# Designing a nanobody against a Paenibacillus nucleotidyltransferase domain-containing protein

Target sequence, possibly one domain of the full protein: MSIEESIIRQLSSHTYFNCEKLFIRGSYAFNLQNQYSDFDILVVSDDFIDLDIVTRKRILLKSLGENVEIKVDAICLSQKEYSYIFKISTDDSLNELKEVSL

Starting nanobody (VHH) sequence: QVQLVESGGGSVQAGGSLRLSCAASGSTSRIRITGWYRQAPGKQRELVAAILKRGLPTYADFVKGRFTISRDNAKNTVYLQMNSLKPEDTAVYYCKALARSPYDPTEYYRYWGQGTQVTVSS

Backbone model:
């Protein structure tokens, strides 16, 4: 099982929070990764409302488990935050996202 | 509407324990997150612990290992078990619930309790 497949499976289980949207970013999104590449993701959940960035990342990392063989670099947003960023961002910055079916 | 009633605060010596309770009533099925916050004199209100509807607890770094948040769904009550209390834990503790609006699924209402004083003496 690839690291990508493992992360998707763990987040789709919804054991610790409701992962509502998941996007892969960066080199993994376009199969440009090497052995040193971080696994970049964007995660959307209303379980993050009113929680600071540190707390959101802690919840996400707990859901991924204690295996940290590859560094996961994550942006954790509520639905409103995601919608707002999408509204004010240029299409170029958001065109590099690969949405994953959960 | 959601109403939150806090109890269990008080005075205790350093090293002691207290258990805070937050009983929720009203439209409690819409609550997504319940949490405890505290505000010490001269400081900003800060998150202590939160519990998601799916039951995952999360803690601020300063309380991890000493406090335990839990939920009794049958009583609509969230608890904060506070052990090994230190004088710096002295604060007013507030219960907060984040609940989805029944009228607009993109909106959330925030409900606060009145707060309960915790005083830890040396």
């Amino acid at each position: 099982m690839s690291i990508e497949e493992s992360i998707i499976r763990q987040l789709s289980s919804h054991t610790y929070f409701n992962c509502e949207k998941l996007f892969i970013r960066g080199s993994y999104a376009f199969n440009l990764q090497n052995q040193y590449s971080d696994f970049d993701i964007l995660v959307v959940s209303d379980d993050f409302i009113d929680l600071d960035i540190v707390t959101r990342k802690r919840i996400l990392l707990k859901s991924l488990g204690e295996n940290v063989e590859i560094k996961v670099d994550a942006i954790c947003l509520s639905q409103k935050e995601y919608s707002y960023i999408f509204k004010i961002s240029t299409d170029d910055s958001l065109n590099e996202l690969k949405e994953v079916s959960l | 509407q959601v109403q939150l009633v806090e109890s269990g605060g008080g005075s205790v010596q350093a090293g002691g324990s207290l258990r805070l309770s937050c009983a929720a009533s009203g439209s409690t099925s819409r609550i997504r997150i319940t949490g405890w916050y505290r505000q010490a004199p001269g400081k900003q209100r800060e998150l202590v612990a939160a519990i998601l509807k799916r039951g995952l607890p999360t803690y601020a770094d300063f309380v991890k290992g000493r406090f335990t948040i839990s939920r009794d769904n049958a009583k609509n009550t969230v608890y904060l078990q506070m052990n090994s209390l230190k004088p710096e834990d002295t604060a007013v503790y507030y219960c907060k619930a984040l609940a989805r609006s029944p009228y607009d699924p993109t909106e959330y209402y925030r409900y606060w309790g009145q707060g309960t004083q915790v005083t830890v003496s040396s």

The target site includes a loop from His14 to Asn18, a stretch from Ser45 to Leu51 that mixes aspartates with hydrophobic residues, and a helix bearing Thr55, Arg58 and Ile59, along with Glu20 and Lys80.

Structures and binding changes alike come from a prediction model and its rating of each interface, not from measurement. Numbering is sequential along each chain rather than by an antibody scheme. Every replacement is in the binder, and each trial is compared with the parent sequence, the best design so far.

## Trial 1: Arg54Ser, Leu56Ile, Tyr59Glu, Tyr108Glu

With serine in place of Arg54, isoleucine in place of Leu56 and glutamate in place of both Tyr59 and Tyr108, predicted binding is reduced. Neither the starting nanobody nor this CDR2 and CDR3 variant is placed reliably on the target, so contacts offer no explanation.

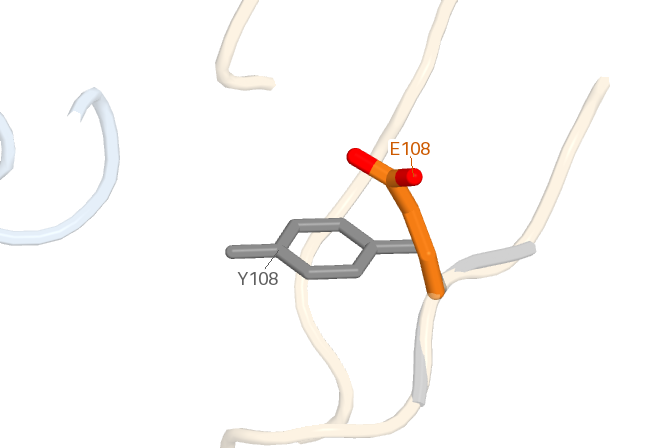
Tyr108Glu, with the old binder overlaid on the new pose, the old side chain gray and the new one orange; target residues, blue elsewhere, are too distant to appear. These views use one predicted model apiece and draw its polar contacts as dashes; a bond that most other predictions lack is treated as absent in the text.

## Trial 2: Leu56Gly

Glycine in place of Leu56 in CDR2 ranks worse. It removes a hydrophobic side chain and frees the backbone, but with both poses uncertain, the cause is unclear.

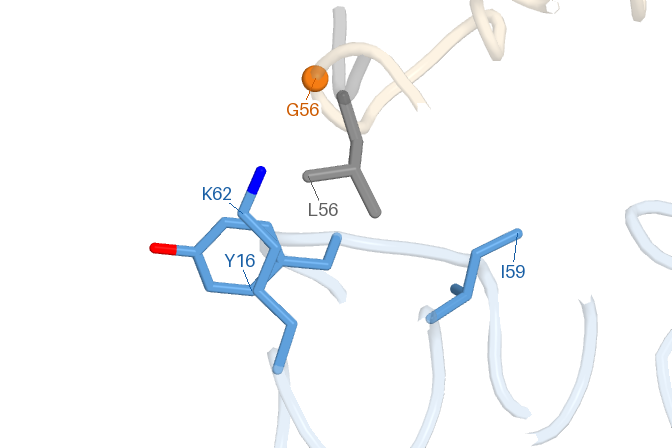
Leu56Gly with target Tyr16, Ile59 and Lys62.

## Trial 3: Tyr108Asp

Aspartate in place of Tyr108 in CDR3 is predicted to weaken binding. A short acid replaces an aromatic ring, again without a dependable pose to interpret.

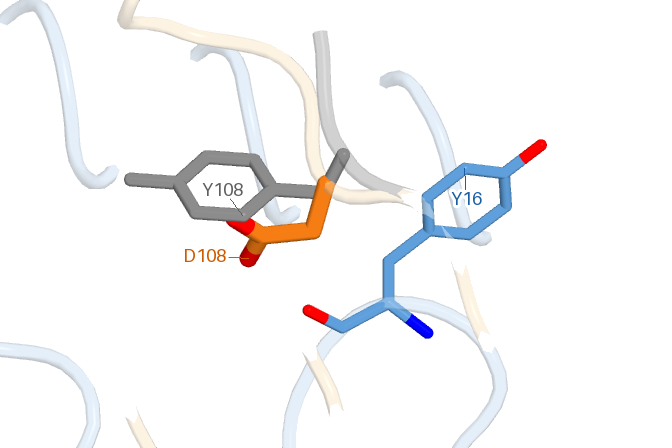
Tyr108Asp with target Tyr16, the old binder overlaid on the new pose.

## Trial 4: Leu98His

Histidine in place of Leu98 in CDR3 is inferior by the score. The more polar side chain leaves the docking unresolved, and the starting design remains the parent sequence.

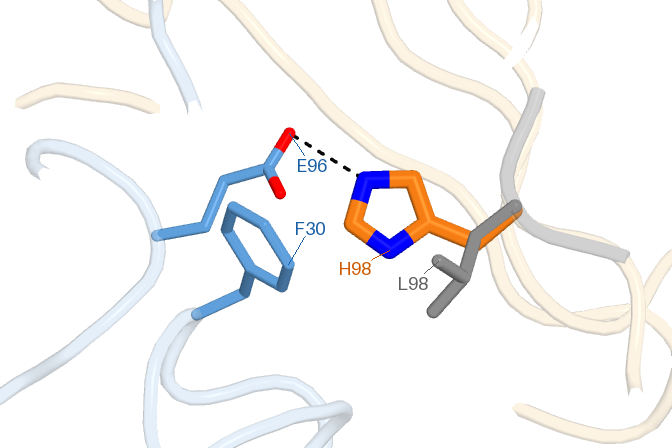
Leu98His with target Phe30 and Glu96, the old binder overlaid on the new pose.

## Trial 5: Ile33Arg

With arginine in place of Ile33 in CDR1, predicted binding is improved. A credible pose now appears, in which Arg33 hydrogen-bonds to the backbone of target Asp47 and Ile49 and rests against Leu51. Arginine offers reach and hydrogen-bond donors that isoleucine lacks, and its charge probably suits this acidic stretch. The replacement is carried forward.

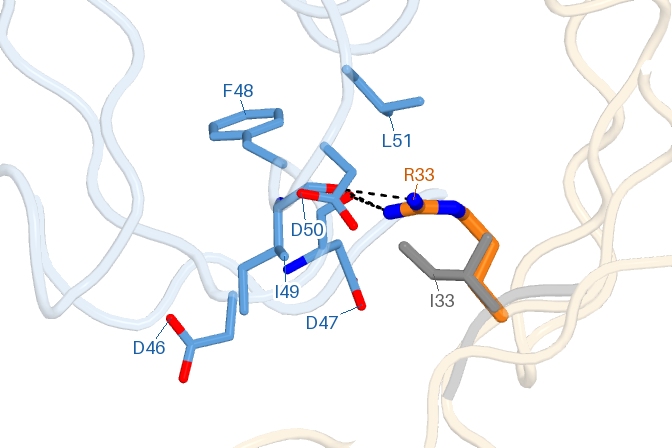
Ile33Arg with target residues Asp46 through Leu51.

## Trial 6: Arg33Asn, Arg54Ser, Glu107Gln, Tyr108Arg

Asparagine in place of Arg33, serine in place of Arg54, glutamine in place of Glu107 and arginine in place of Tyr108 together rank far worse. The pose becomes uncertain. In the parent sequence, besides the Arg33 contacts, Arg54 bonds to the backbone of target His14, Glu107 forms a salt bridge with target Lys80, and Tyr108 bonds to target Asp46 while lying against Ile49. Any of these losses could contribute.

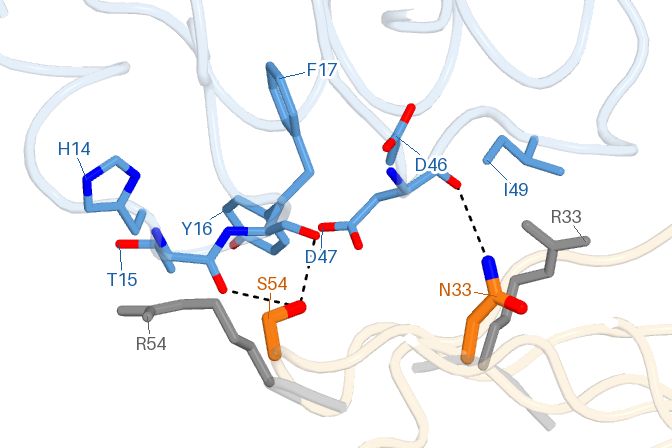
Arg33Asn and Arg54Ser with target His14 through Phe17, Asp46, Asp47 and Ile49.

## Trial 7: Thr106Ser

Serine in place of Thr106 in CDR3 leaves predicted binding essentially unchanged. Both residues only graze target Lys80, so the threonine methyl group seems to add little. The parent sequence keeps Thr106.

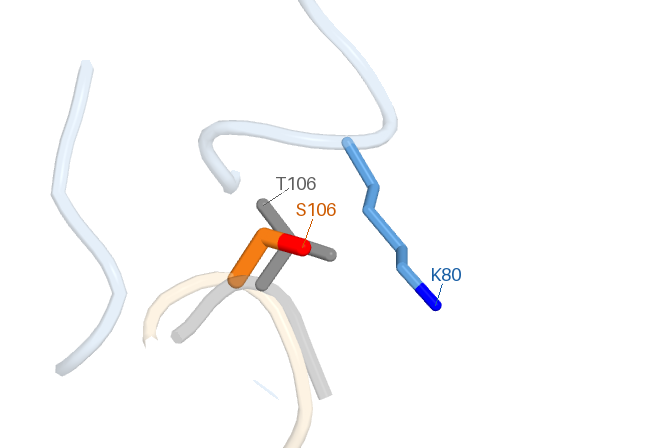
Thr106Ser with target Lys80.

## Trial 8: Arg33Thr, Thr106Asp

Threonine in place of Arg33, with aspartate in place of Thr106, is superior by the score. The contacts do not explain this: Thr33 gives up the arginine's hydrogen bonds and merely brushes target Asp47, while Asp106 hardly reaches target Lys80. Attraction to that lysine is possible, but neither replacement is tested alone. Both are carried forward.

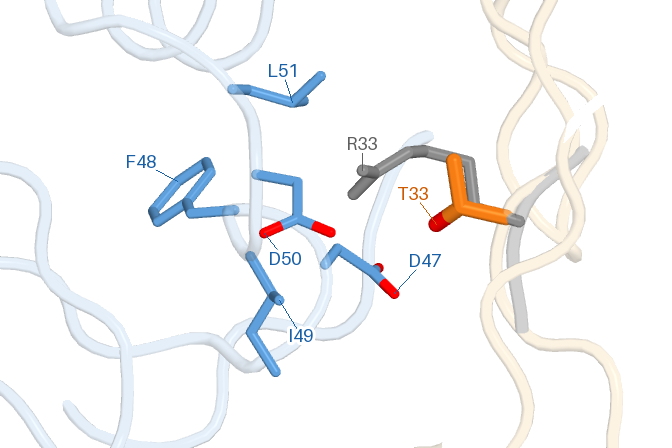
Arg33Thr with target residues Asp47 through Leu51.

## Trial 9: Leu98Ile, Arg110Val

With isoleucine in place of Leu98 and valine in place of Arg110, predicted binding is sharply reduced. In the parent sequence, these CDR3 residues engage neighbours on the target: Leu98 leans on Ile49, and Arg110 forms a salt bridge with Asp50. The variant has no reliable placement. Valine cannot supply the charge, although the altered branching at position 98 may also matter.

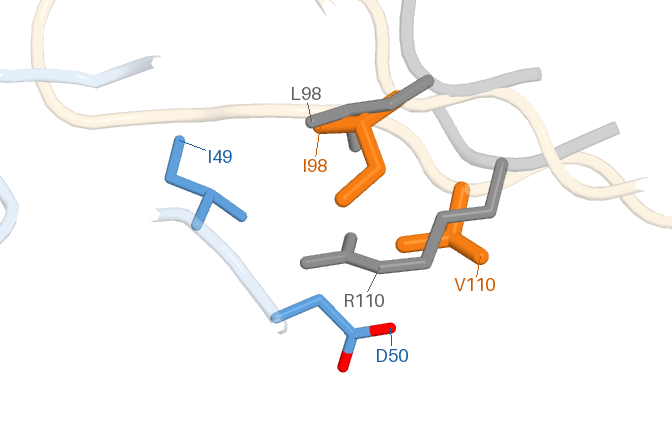
Leu98Ile and Arg110Val with target Ile49 and Asp50.

## Trial 10: Pro57Glu, Asp106Thr

Glutamate in place of Pro57 in CDR2, with threonine in place of Asp106, is predicted to strengthen binding. Pro57 has no consistent partner, whereas the backbone of Glu57 hydrogen-bonds to target Lys62, and binder Thr58 now settles against target Ile59. Position 106 stays marginal. Removing proline may let CDR2 fit the target more closely, though the two effects are not separated. Both replacements enter the parent sequence.

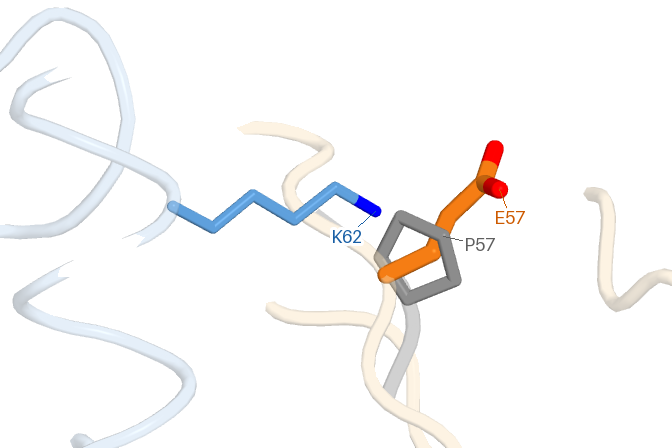
Pro57Glu with target Lys62.

## Trial 11: Thr33Leu, Leu56Phe, Tyr59Trp, Leu98Asn

Leucine in place of Thr33, phenylalanine in place of Leu56, tryptophan in place of Tyr59 and asparagine in place of Leu98 rank far worse. Some contacts form: Leu33 meets target Leu51, and Phe56 reaches target Arg58 instead of Ser63. Position 98 trades packing against target Ile49 for a hydrogen bond to Asp50.

However, position 59 loses its backbone bond to target Arg58, binder Leu52 leaves target Asp47, and binder Arg32 leaves target Asp46 and Glu20, the latter pairing with binder Arg100 instead. The bulkier side chains may shift the whole interface.

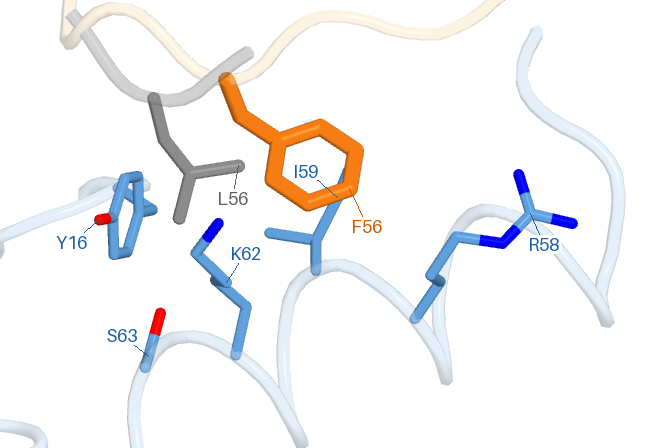
Leu56Phe with target Tyr16, Arg58, Ile59, Lys62 and Ser63.

## Trial 12: Glu57Asp, Tyr59Arg, Glu107Leu, Tyr108Phe

This trial puts aspartate in place of Glu57, arginine in place of Tyr59, leucine in place of Glu107 and phenylalanine in place of Tyr108, and predicted binding is greatly reduced. No trustworthy pose remains. Leu107 cannot form a salt bridge with target Lys80, and Phe108 lacks a hydroxyl to offer target Asp46. Arg59 might also repel target Arg58, so the blame cannot be assigned.

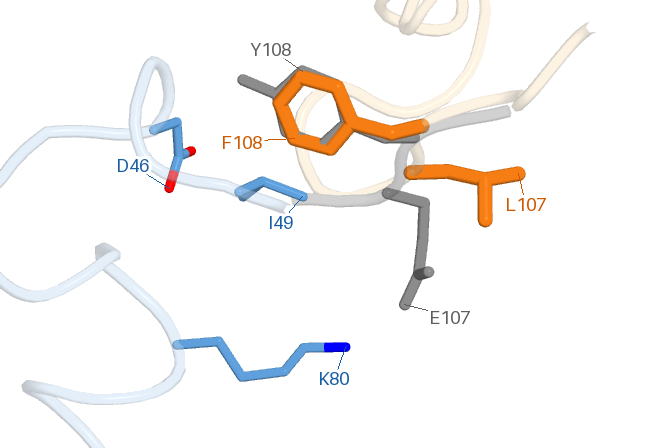
Tyr108Phe and Glu107Leu with target Asp46, Ile49 and Lys80.

## Trial 13: Thr106Phe, Arg110Phe

Phenylalanine in place of both Thr106 and Arg110 is far inferior by the score. The model no longer settles on a pose. Since Thr106 contributes little contact, losing the salt bridge from Arg110 to target Asp50 is a plausible cause, though a large ring at position 106 could also disturb CDR3.

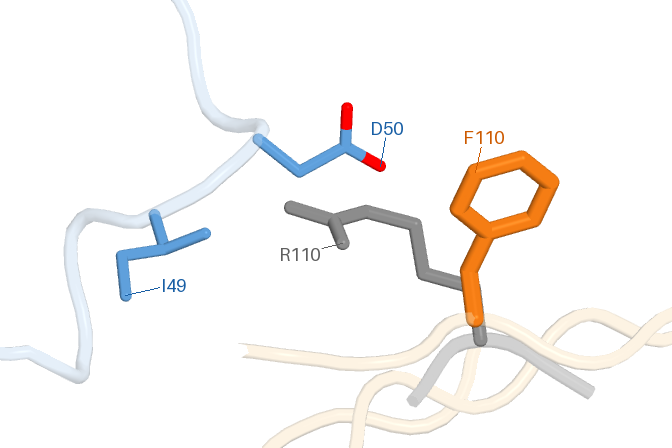
Arg110Phe with target Ile49 and Asp50.

## Trial 14: Lys96Pro

Proline in place of Lys96, at the base of CDR3, is predicted to weaken binding greatly. Lys96 provides another salt bridge to target Asp50, and the variant cannot be docked with confidence. The effect belongs to this position, but it could reflect either the missing charge or proline's distortion of the backbone.

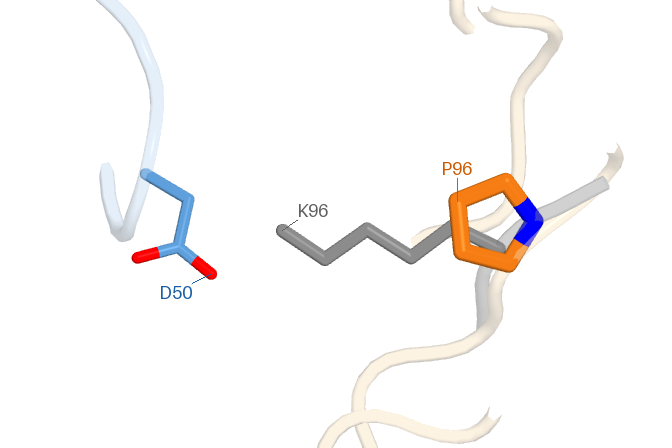
Lys96Pro with target Asp50, the variant overlaid on the parent sequence's pose.

## Trial 15: Tyr59Met, Arg110Tyr

Methionine in place of Tyr59, with tyrosine in place of Arg110, ranks far worse. The placement is again doubtful. Tyr59 bonds to target Arg58 through its backbone, which methionine could in principle preserve, whereas neutral Tyr110 cannot reproduce the salt bridge to target Asp50. Every variant lacking Arg110 fares badly, though each carries a second replacement.

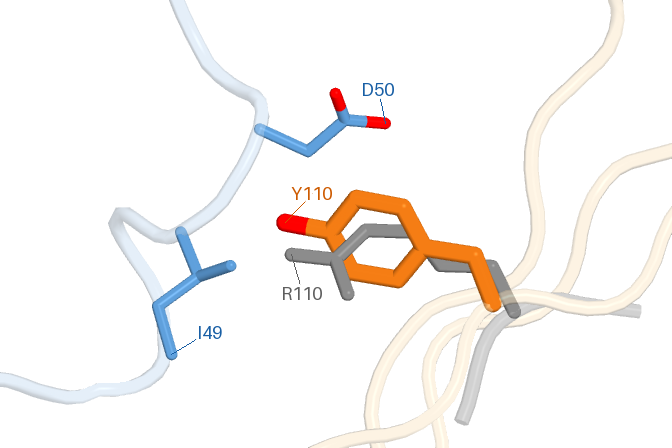
Arg110Tyr with target Ile49 and Asp50.

## Trial 16: Thr33Arg, Arg54Lys, Leu56Gly, Pro102Glu

With arginine in place of Thr33, lysine in place of Arg54, glycine in place of Leu56 and glutamate in place of Pro102, predicted binding is improved. Arg33 regains its bonds to the backbone of target Asp47 and Ile49 and its contact with Leu51. Lys54 lies against target His14, Phe17 and Asn18, without the hydrogen bonds of Arg54.

Gly56 exchanges leucine's packing against target Tyr16, Ile59, Lys62 and Ser63 for a backbone-to-backbone bond with Tyr16, and the backbone of binder Glu57 switches from target Lys62 to Tyr16. Position 102 in CDR3 has no lasting contact before or after.

Glycine may let the two backbones approach. Since it ranks worse in trial 2, any benefit presumably depends on the surrounding sequence. All four replacements are kept.

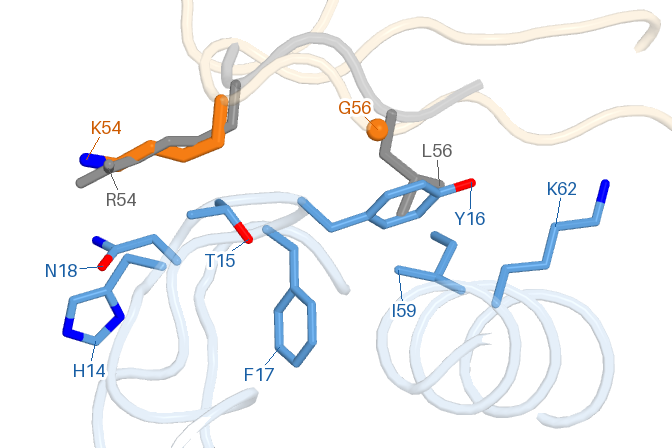
Arg54Lys and Leu56Gly with target His14 through Asn18, Ile59 and Lys62.

## Trial 17: Leu98Pro

Proline in place of Leu98 reduces predicted binding. Pro98 still touches target Ile49, and binder Arg100 gains a salt bridge with target Asp46, so the contacts do not account for the decline. Proline may constrain CDR3 unfavorably, and Leu98 stays.

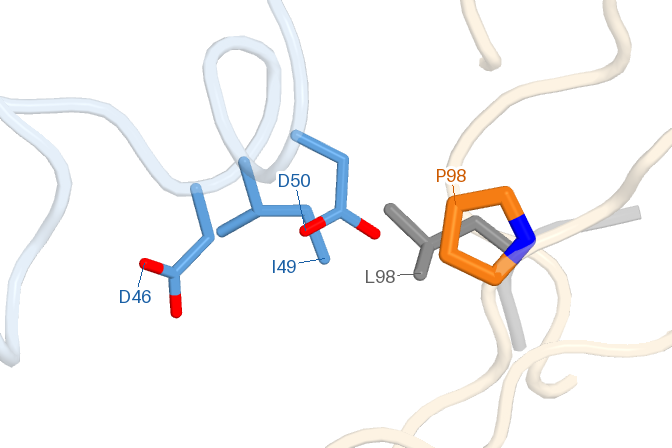
Leu98Pro with target Asp46, Ile49 and Asp50.

## The resulting design

The best design overall comes from trial 16: QVQLVESGGGSVQAGGSLRLSCAASGSTSRIRRTGWYRQAPGKQRELVAAILKKGGETYADFVKGRFTISRDNAKNTVYLQMNSLKPEDTAVYYCKALARSEYDPTEYYRYWGQGTQVTVSS

It differs from the start by Ile33Arg, Arg54Lys, Leu56Gly, Pro57Glu and Pro102Glu. It ranks far better than the start, and its interface is predicted with moderate confidence.

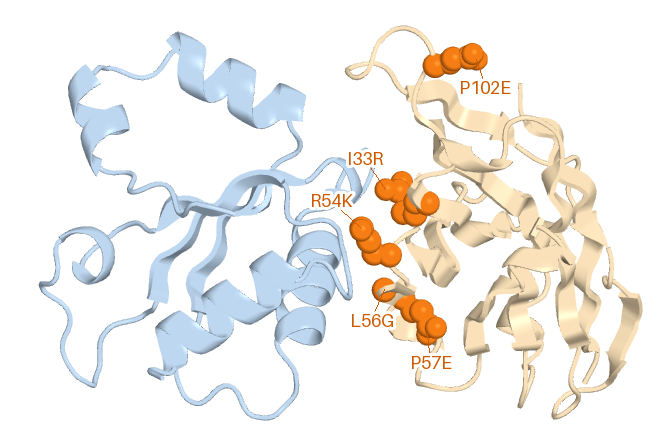
The final complex, with the target pale blue, the binder pale orange and side chains that differ from the start as orange spheres.

## What the predictions favor

The predictions favor positive side chains facing the target's acids: binder Lys96 and Arg110 at target Asp50, and binder Arg32 at target Glu20 and Asp47. Arginine at binder position 33 is the only replacement that helps alone, although threonine also serves there in combination. Binder acids answer the target's bases, Glu107 pairing with Lys80 and framework Asp61 with Arg58.

Hydrophobic contact accompanies these charges. Binder Leu98 and Tyr108 cover target Ile49, with the tyrosine also bonding to Asp46, while binder Leu52 and Thr58 meet target Ile59. In the final CDR2, Lys54 lies along the target's His14 loop, and Gly56 and Glu57 offer their backbones to target Tyr16, an arrangement supported only by combined replacements. Binder positions 102 and 106 are peripheral.

The predictions disfavor proline at binder position 96 or 98, as well as combinations that remove the charge of Arg110, replace Glu107 and Tyr108 together, or crowd CDR2 with larger aromatic rings.